User: The target is a bacterial acylphosphatase, with this sequence: METRCYTVTGRVQGVGFRFTARQTARKLEIKGWVRNNPDGSVTVLAHAERHALDALESFLQRGPYGARVDGVDVEIVENTDVGEEFHVRH
The starting design is an antibody Fv, with these heavy and light chains: VH: QVQLQQPGAELVKPGASVRLSCKASGYDFTYHRIYWVRQRPGQGLQSIGGINPRDGNANFNERFKTKATLTVDKSSSIAYLQLNSLTSEDSAVYYCTRNGWKVDSLGFAYWGQGTLVTVSA VL: DIQMTQTTSSLSASLGDRVTISCRASQDISNYLNWYQQKPDGTVKLLIYYASNLESGVSSRFSGSGSGTDYSLTIKNLEQEDIATYFCQQSYSSTRTFGGGTKLEIK

Backbone model:
């Protein structure tokens, strides 16, 4: 189990990214949240086993139909505010 | 314990190049960007740029785009800053840094001790 | 690169005072603003990240505020150990930039 913080850059807001990321994360039983950032990027906080996080990361690299993903940065974070589910956060 | 280890000093001649090292330990090196900051004598802090160790992608502040090159060696957990065509204006302390552990912790929570570069004939 | 301005380059105050150091960005940086302390021996310490979040292990005498282009660091109950230069830095852009610094001296 570890907690990863992804920053997704590109044309990634207004394309259903947060909704699709939540659907993907819930299927993988990942806890955390997804948020639009003021700079146009998307942050995804995800807590799970490494194999589930790797699967989520593959989705983030592709993005939903209509998105253009220019990059996916990842950091390991120490954050206990992941909750018990995966939510869209504002 | 996150640690960023740098050599203490480098003495170089004008016109030469130097490659400064930053050895990271206490965390998974590929999951955190390394940033570089310089401070000339009696002056403030200047950002040079940063590098993503996973893919080697680097970004540079405008004044350093042709002066500096950033690379990493993932297997040894070392980040490198190369400075080209050195002049006395490049004499400074050079720090490597890393962000903190928390979400939105984009401040530089971890600093190397700095390498003093002296450019002298 | 985003320009960061600290118009006060040095500031003198007495022990126990409350001081406020200002920082202005050349554009809206949406609270992506950090504060650092550099002691006279050259060591640099992060105080505040994301405009107002206190870094772990930093005294609660420090606080950050502001939004948009205008930000402030406040130090209350000034102590001798607070003699330092204080820098703001924006982390909105992938190219970070620091303000010029404000040197704090104790009378």
């Amino acid at each position: 189990m570890e907690t990863r913080c992804y920053t997704v850059t590109g044309r990634v807001q207004g394309v259903g990214f947060r909704f699709t990321a939540r659907q993907t994360a819930r299927k993988l039983e990942i806890k955390g949240w997804v948020r639009n950032n003021p700079d146009g990027s998307v942050t995804v906080l995800a807590h799970a086993e490494r194999h589930a996080l790797d699967a989520l990361e593959s989705f983030l690299q592709r993005g939903p139909y209509g998105a253009r993903v220019d990059g996916v940065d990842v950091e390991i974070v120490e954050n206990t505010d992941v909750g018990e589910e995966f939510h869209v956060r504002h | 314990q996150v640690q960023l280890q740098q050599p203490g000093a480098e003495l170089v001649k004008p016109g030469a190049s130097v490659r400064l090292s930053c050895k990271a330990s206490g965390y998974d090196f590929t999951y955190h960007r390394i940033y570089w900051v310089r401070q000339r004598p009696g002056q403030g802090l200047q950002s040079i740029g940063g590098i993503n160790p996973r893919d080697g992608n680097a970004n540079f502040n405008e004044r350093f785009k042709t002066k500096a090159t950033l690379t990493v060696d993932k297997s040894s957990s070392i980040a490198y800053l190369q400075l080209n065509s050195l002049t006395s204006e490049d004499s400074a302390v050079y720090y490597c840094t890393r962000n903190g552990w928390k979400v939105d912790s984009l401040g530089f929570a971890y600093w190397g001790q700095g390498t003093l570069v002296t450019v002298s004939a | 690169d985003i320009q960061m301005t600290q118009t006060t380059s040095s500031l003198s105050a007495s022990l126990g005072d409350r001081v406020t150091i200002s920082c202005r960005a050349s554009q809206d940086i949406s609270n992506y603003l950090n504060w650092y302390q550099q002691k006279p021996d050259g060591t640099v310490k992060l105080l505040i990240y994301y405009a107002s979040n206190l870094e772990s292990g930093v005294s609660s005498r420090f606080s950050g505020s502001g939004s948009g282009t205008d930000y402030s660091l406040t130090i209350k109950n000034l102590e001798q150990e607070d003699i330092a230069t204080y820098f703001c830095q924006q982390s909105y852009s992938s190219t970070r930039t620091f303000g010029g610094g404000t040197k704090l001296e104790i009378k």
How does it sit on the target?

Advisor: Every structure here is predicted, and the binding outcomes come from scoring those modelled interfaces, not from measurement. Numbering is sequential along each chain.

The heavy chain lies along the target strand from D73 to V77. In CDR-H1, heavy Y31 packs against target R4, V74 and I76, heavy H32 hydrogen-bonds to the I76 backbone, and heavy R33 forms a salt bridge with D73. Heavy R54, in CDR-H2, pairs with target E57. In CDR-H3, heavy W101 makes a backbone hydrogen bond with target E78, heavy V103 rests on C5 and W33, and heavy D104 pairs with R35. Light Y92 touches target D39.

User: The first trial is light S30->E, in CDR-L1. What happens?

Advisor: Predicted binding is much weaker. The serine only grazes target P38, and with glutamate the complex has no reliable pose. Repulsion from nearby target D39 is possible, but the contacts do not establish a cause.

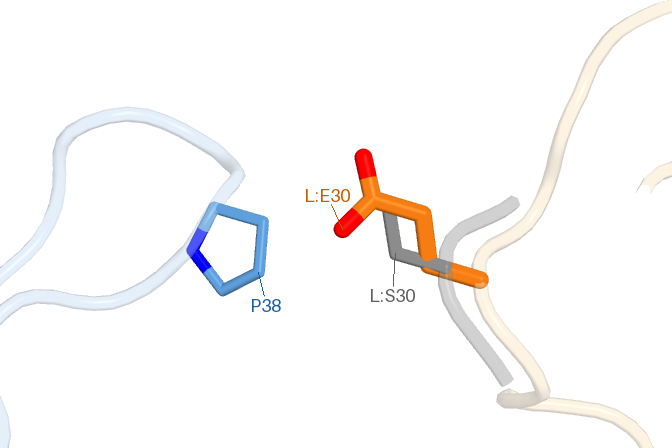
Light S30->E near target P38, with the old side chain gray, the new one orange and target residues blue. The close-ups each come from a single predicted structure, whose polar contacts are dashed; some don't hold up in repeat predictions, and the text doesn't count them.

User: What about heavy H32->T with heavy V103->I?

Advisor: The pair ranks far lower, and its placement is uncertain. Threonine may be too short to replace the histidine's bond to target I76, or isoleucine may crowd target C5 and W33. Either mutation could be responsible.

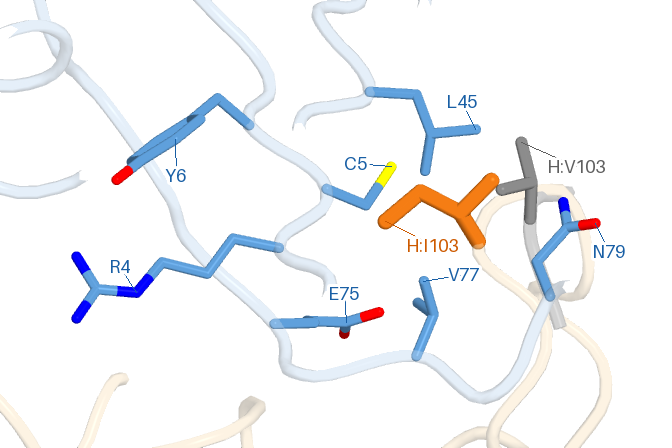
Heavy V103->I, laid onto the earlier pose, with target residues including C5, L45 and V77.

User: And heavy Y31->H?

Advisor: It is predicted to diminish binding sharply. The tyrosine covers target R4, V74 and I76, but the histidine variant settles into no dependable arrangement, so the contacts leave the reason open.

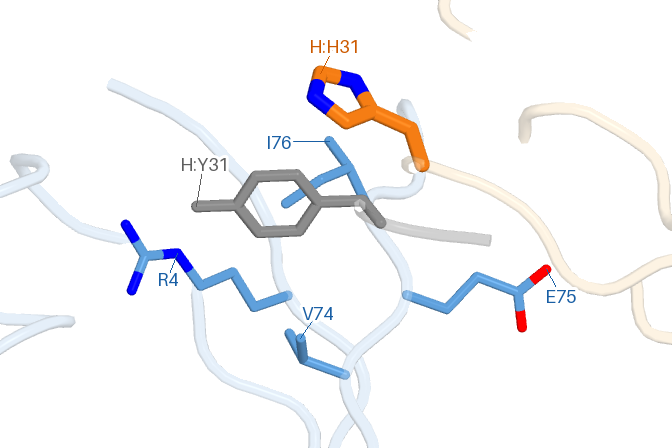
Heavy Y31->H with target R4, V74, E75 and I76.

User: How does heavy Y31->M fare with heavy H32->E?

Advisor: It is far inferior by the score, again without a trustworthy pose. Both mutations alter residues touching target I76. Glutamate also puts a negative charge beside target E75, a plausible liability that this pair cannot isolate.

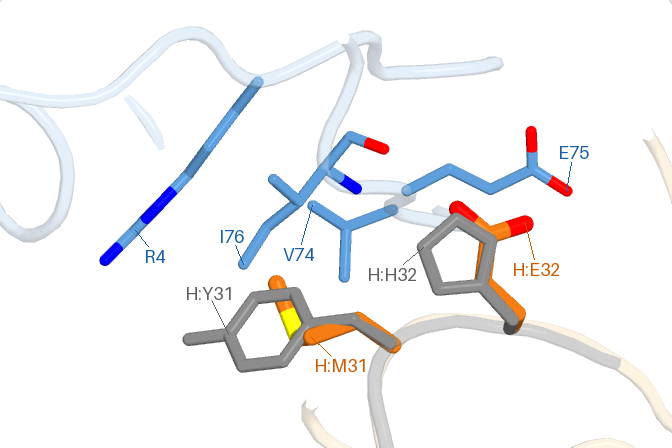
Heavy Y31->M and H32->E, laid onto the earlier pose, with target R4, V74, E75 and I76.

User: What do heavy K102->Y and D104->Y do in CDR-H3?

Advisor: Together they are predicted to be very damaging. The lysine only brushes target V77 and E78, while the aspartate pairs with target R35. Two bulky rings remove both charges and may distort the loop, though the modelled pose is too uncertain to tell.

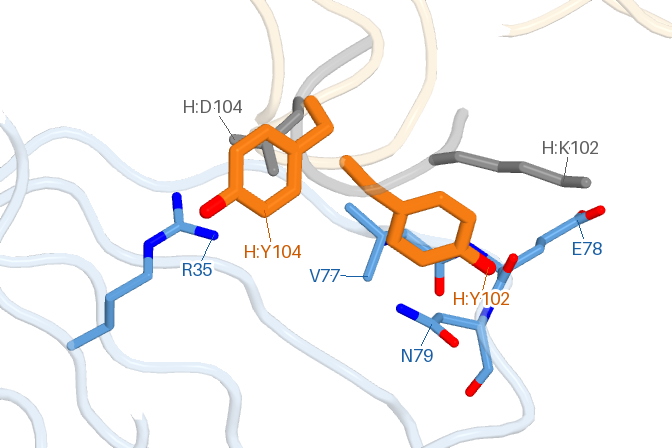
Heavy D104->Y and K102->Y, laid onto the earlier pose, with target R35, V77, E78 and N79.

User: And heavy N99->R, in the same loop?

Advisor: This is predicted to boost binding, and it becomes the working design. Asparagine hardly reaches target E75, whereas the longer, positive arginine packs against it and forms a salt bridge. Heavy Y31 also gains a backbone hydrogen bond with target I76, and heavy R33 gains one to E75. The new charge pair probably helps seat CDR-H1 along the strand.

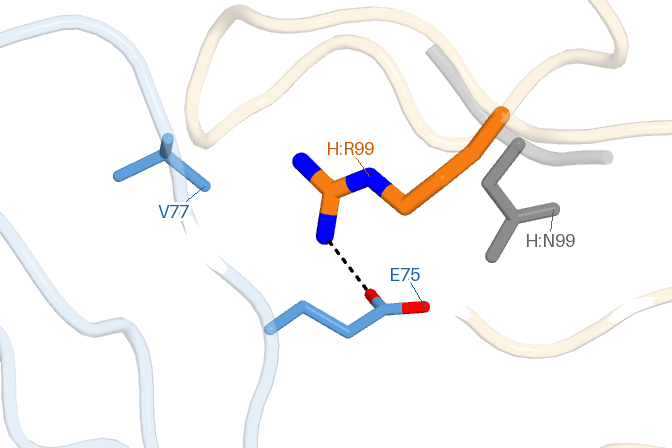
Heavy N99->R with target E75 and V77.

User: What follows from heavy D104->P?

Advisor: It ranks far below the working design. The aspartate no longer holds a steady target contact in this background, and proline makes none either. Despite some new packing elsewhere, heavy R33 loses its backbone bond to target E75, and heavy R99 loses its packing there. Proline's constrained backbone may reshape CDR-H3, harming the interface indirectly.

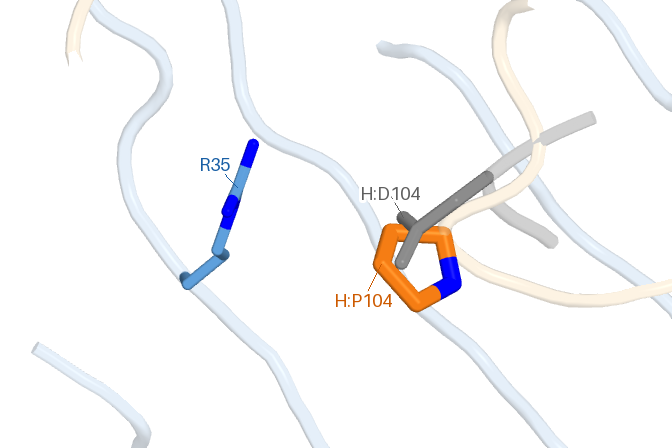
Heavy D104->P with target R35.

User: How about heavy R54->Y?

Advisor: Predicted binding is weaker. Tyrosine still packs against target V74, but trades the salt bridge with target E57 for a neutral hydrogen bond and packing. Heavy N52 and light Y92 gain contacts, while heavy W101 loses its packing on target I76. The lost charge pair may outweigh the gains.

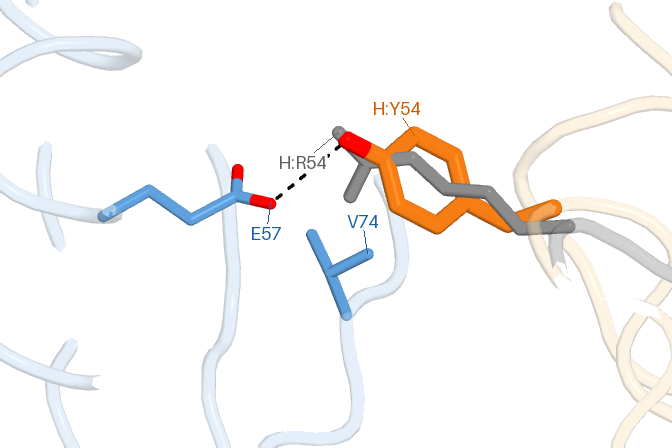
Heavy R54->Y with target E57 and V74.

User: And heavy D28->Q, in CDR-H1?

Advisor: It is predicted to be tolerated, ranking about level, and is not carried forward. Aspartate has no consistent contact, while glutamine reaches target I76. That extra touch at the rim apparently adds little.

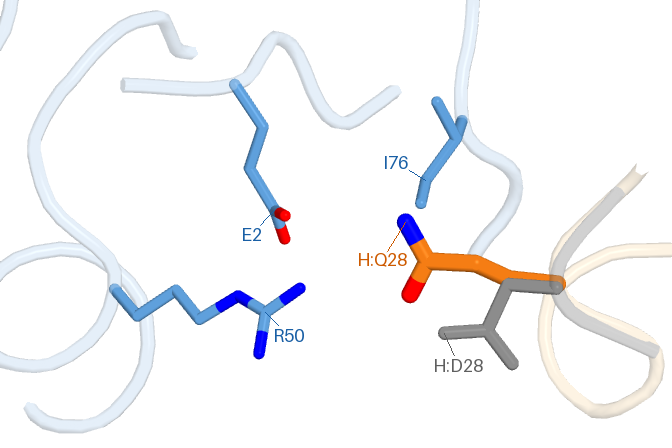
Heavy D28->Q with target E2, R50 and I76.

User: What does heavy R33->V do?

Advisor: It is inferior by the score. The backbone hydrogen bond to target E75 survives, since it does not need the side chain. Valine, however, can only pack against target D73, so the missing salt bridge is the likely cost.

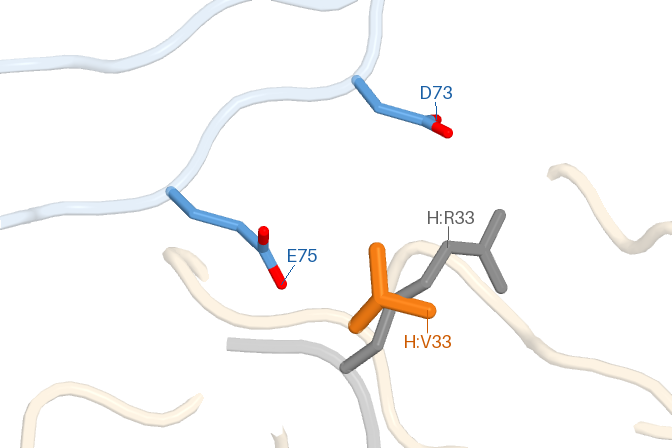
Heavy R33->V with target D73 and E75.

User: And heavy R33->T together with light S30->M?

Advisor: This ranks lower too. Threonine keeps the backbone bond to target E75 but loses the pairing with D73. Methionine packs against target P38 more fully than serine, and heavy H32 gains packing on E75. The result fits a need for positive charge facing D73, although the two effects cannot be separated.

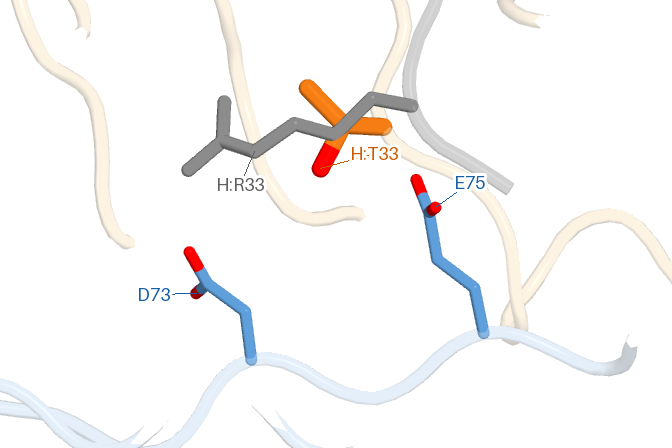
Heavy R33->T with target D73 and E75.

User: What about heavy R99->Y with light Y32->Q?

Advisor: The combination is predicted to diminish binding greatly. Tyrosine scarcely touches target E75, so that salt bridge goes, and glutamine gives up light Y32's faint contact with target R35. The backbone bonds from heavy Y31 and R33 that arrived with R99 also vanish, even as heavy D104 pairs with R35 again. Losing the arginine seems the likelier cause, but the light mutation may contribute.

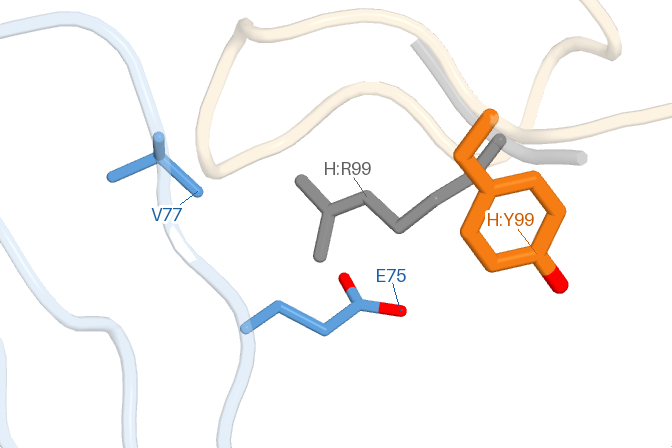
Heavy R99->Y with target E75 and V77.

User: How does heavy Y31->D compare?

Advisor: It is predicted to be advantageous, and joins R99 in the working design. Aspartate gives up the ring's packing on target R4 and V74, but keeps both the packing and the backbone bond with I76. Heavy H32 now hydrogen-bonds to target E75, heavy R33 packs against E75, and heavy N52 bonds to the V74 backbone, while heavy R99 and W101 each shed some packing.

A ring is therefore not essential here, at least alongside R99. Small size alone may not be the answer, since histidine does badly in the starting design. The negative charge may suit nearby target R4, though no salt bridge appears.

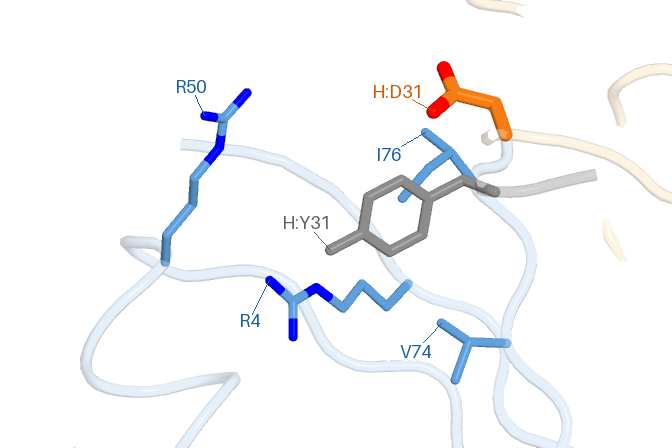
Heavy Y31->D with target R4, R50, V74 and I76.

User: And heavy H32->R with heavy R33->Y?

Advisor: Predicted binding is far weaker, with no credible pose. The pair replaces the histidine that bonds to target E75 and I76, and the arginine that pairs with D73. Shifting the positive charge by one position apparently cannot preserve this network, though neither mutation can be blamed alone.

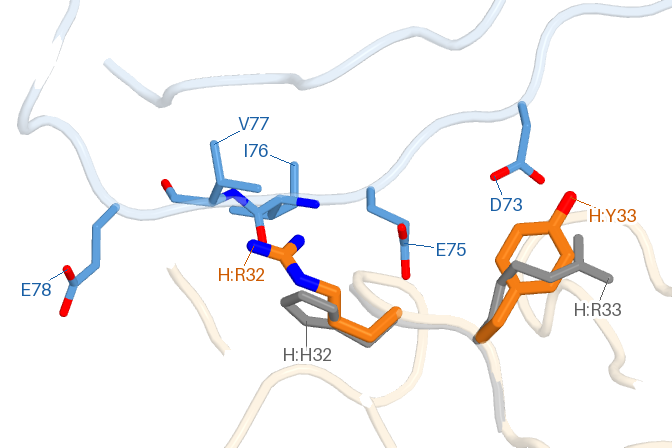
Heavy R33->Y and H32->R, laid onto the earlier pose, with target D73, E75, I76, V77 and E78.

User: What about heavy K102->N with light Y92->V, in CDR-L3?

Advisor: The pair is far superior by the score, and both mutations enter the working design. Lysine only skims target E78, while asparagine lies lightly along V77 to T80. Valine keeps the tyrosine's packing on target P38 and D39. The clearest gain is at heavy V103, which now packs against target T80 and hydrogen-bonds to it through the backbone. CDR-H3 may be settling more closely, but neither mutation can take the credit alone.

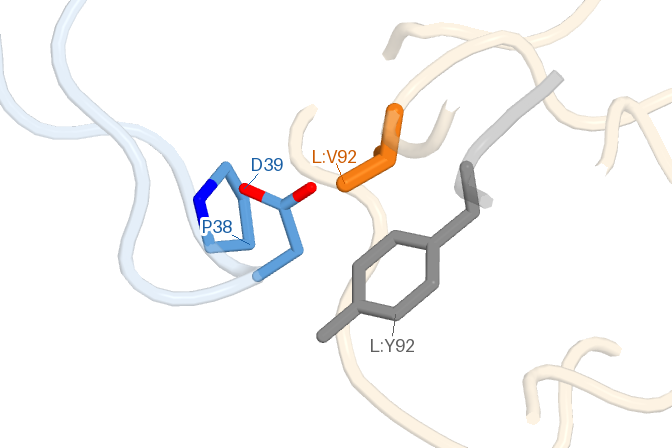
Light Y92->V with target P38 and D39.

User: Which design is best overall?

Advisor: The one carrying heavy Y31->D, N99->R and K102->N with light Y92->V. It ranks far higher than the start, and its interface is predicted with confidence. Its sequence is: VH: QVQLQQPGAELVKPGASVRLSCKASGYDFTDHRIYWVRQRPGQGLQSIGGINPRDGNANFNERFKTKATLTVDKSSSIAYLQLNSLTSEDSAVYYCTRRGWNVDSLGFAYWGQGTLVTVSA VL: DIQMTQTTSSLSASLGDRVTISCRASQDISNYLNWYQQKPDGTVKLLIYYASNLESGVSSRFSGSGSGTDYSLTIKNLEQEDIATYFCQQSVSSTRTFGGGTKLEIK

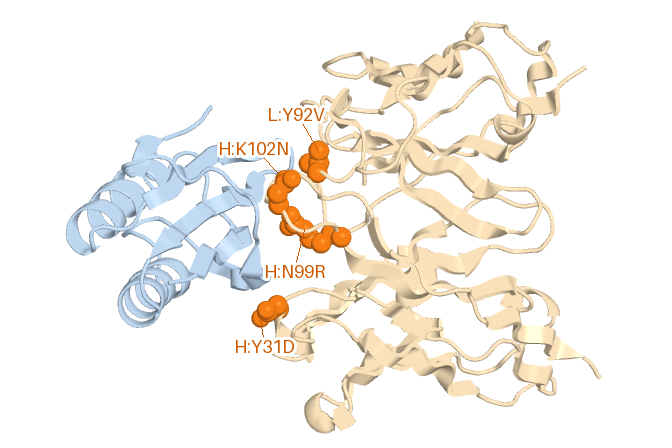
The final complex, with the target pale blue, the binder pale orange and side chains that differ from the start as orange spheres.

User: So what does this target want from a binder?

Advisor: The predictions favor a binder that reads the acidic stretch from target D73 to E78 through both charge and backbone hydrogen bonds. Long positive side chains suit heavy 33 and 99, facing D73 and E75. Histidine at heavy 32 links E75 and I76, heavy N52 bonds to D73 and V74, and heavy D31 and W101 pair with the backbone of I76 and E78. Arginine is preferred to tyrosine at heavy 54, though in the final model it lies near the like charge of target R4 and no longer pairs with E57.

Beside this polar network, the compact, hydrophobic heavy V103 fits against target C5, W33, L45 and T80. Light Y32 holds target R35 and P38, and the smaller heavy N102 and light V92 are favored as a pair.

The predictions argue against removing the arginines at heavy 33 and 99, or placing histidine at heavy 31, proline at heavy 104, paired tyrosines at heavy 102 and 104, or glutamate at light 30. Every variant replacing heavy H32 also ranks far lower, though always with a second mutation. Extra packing at the rim is not expected to make up for a lost charge pair at the center.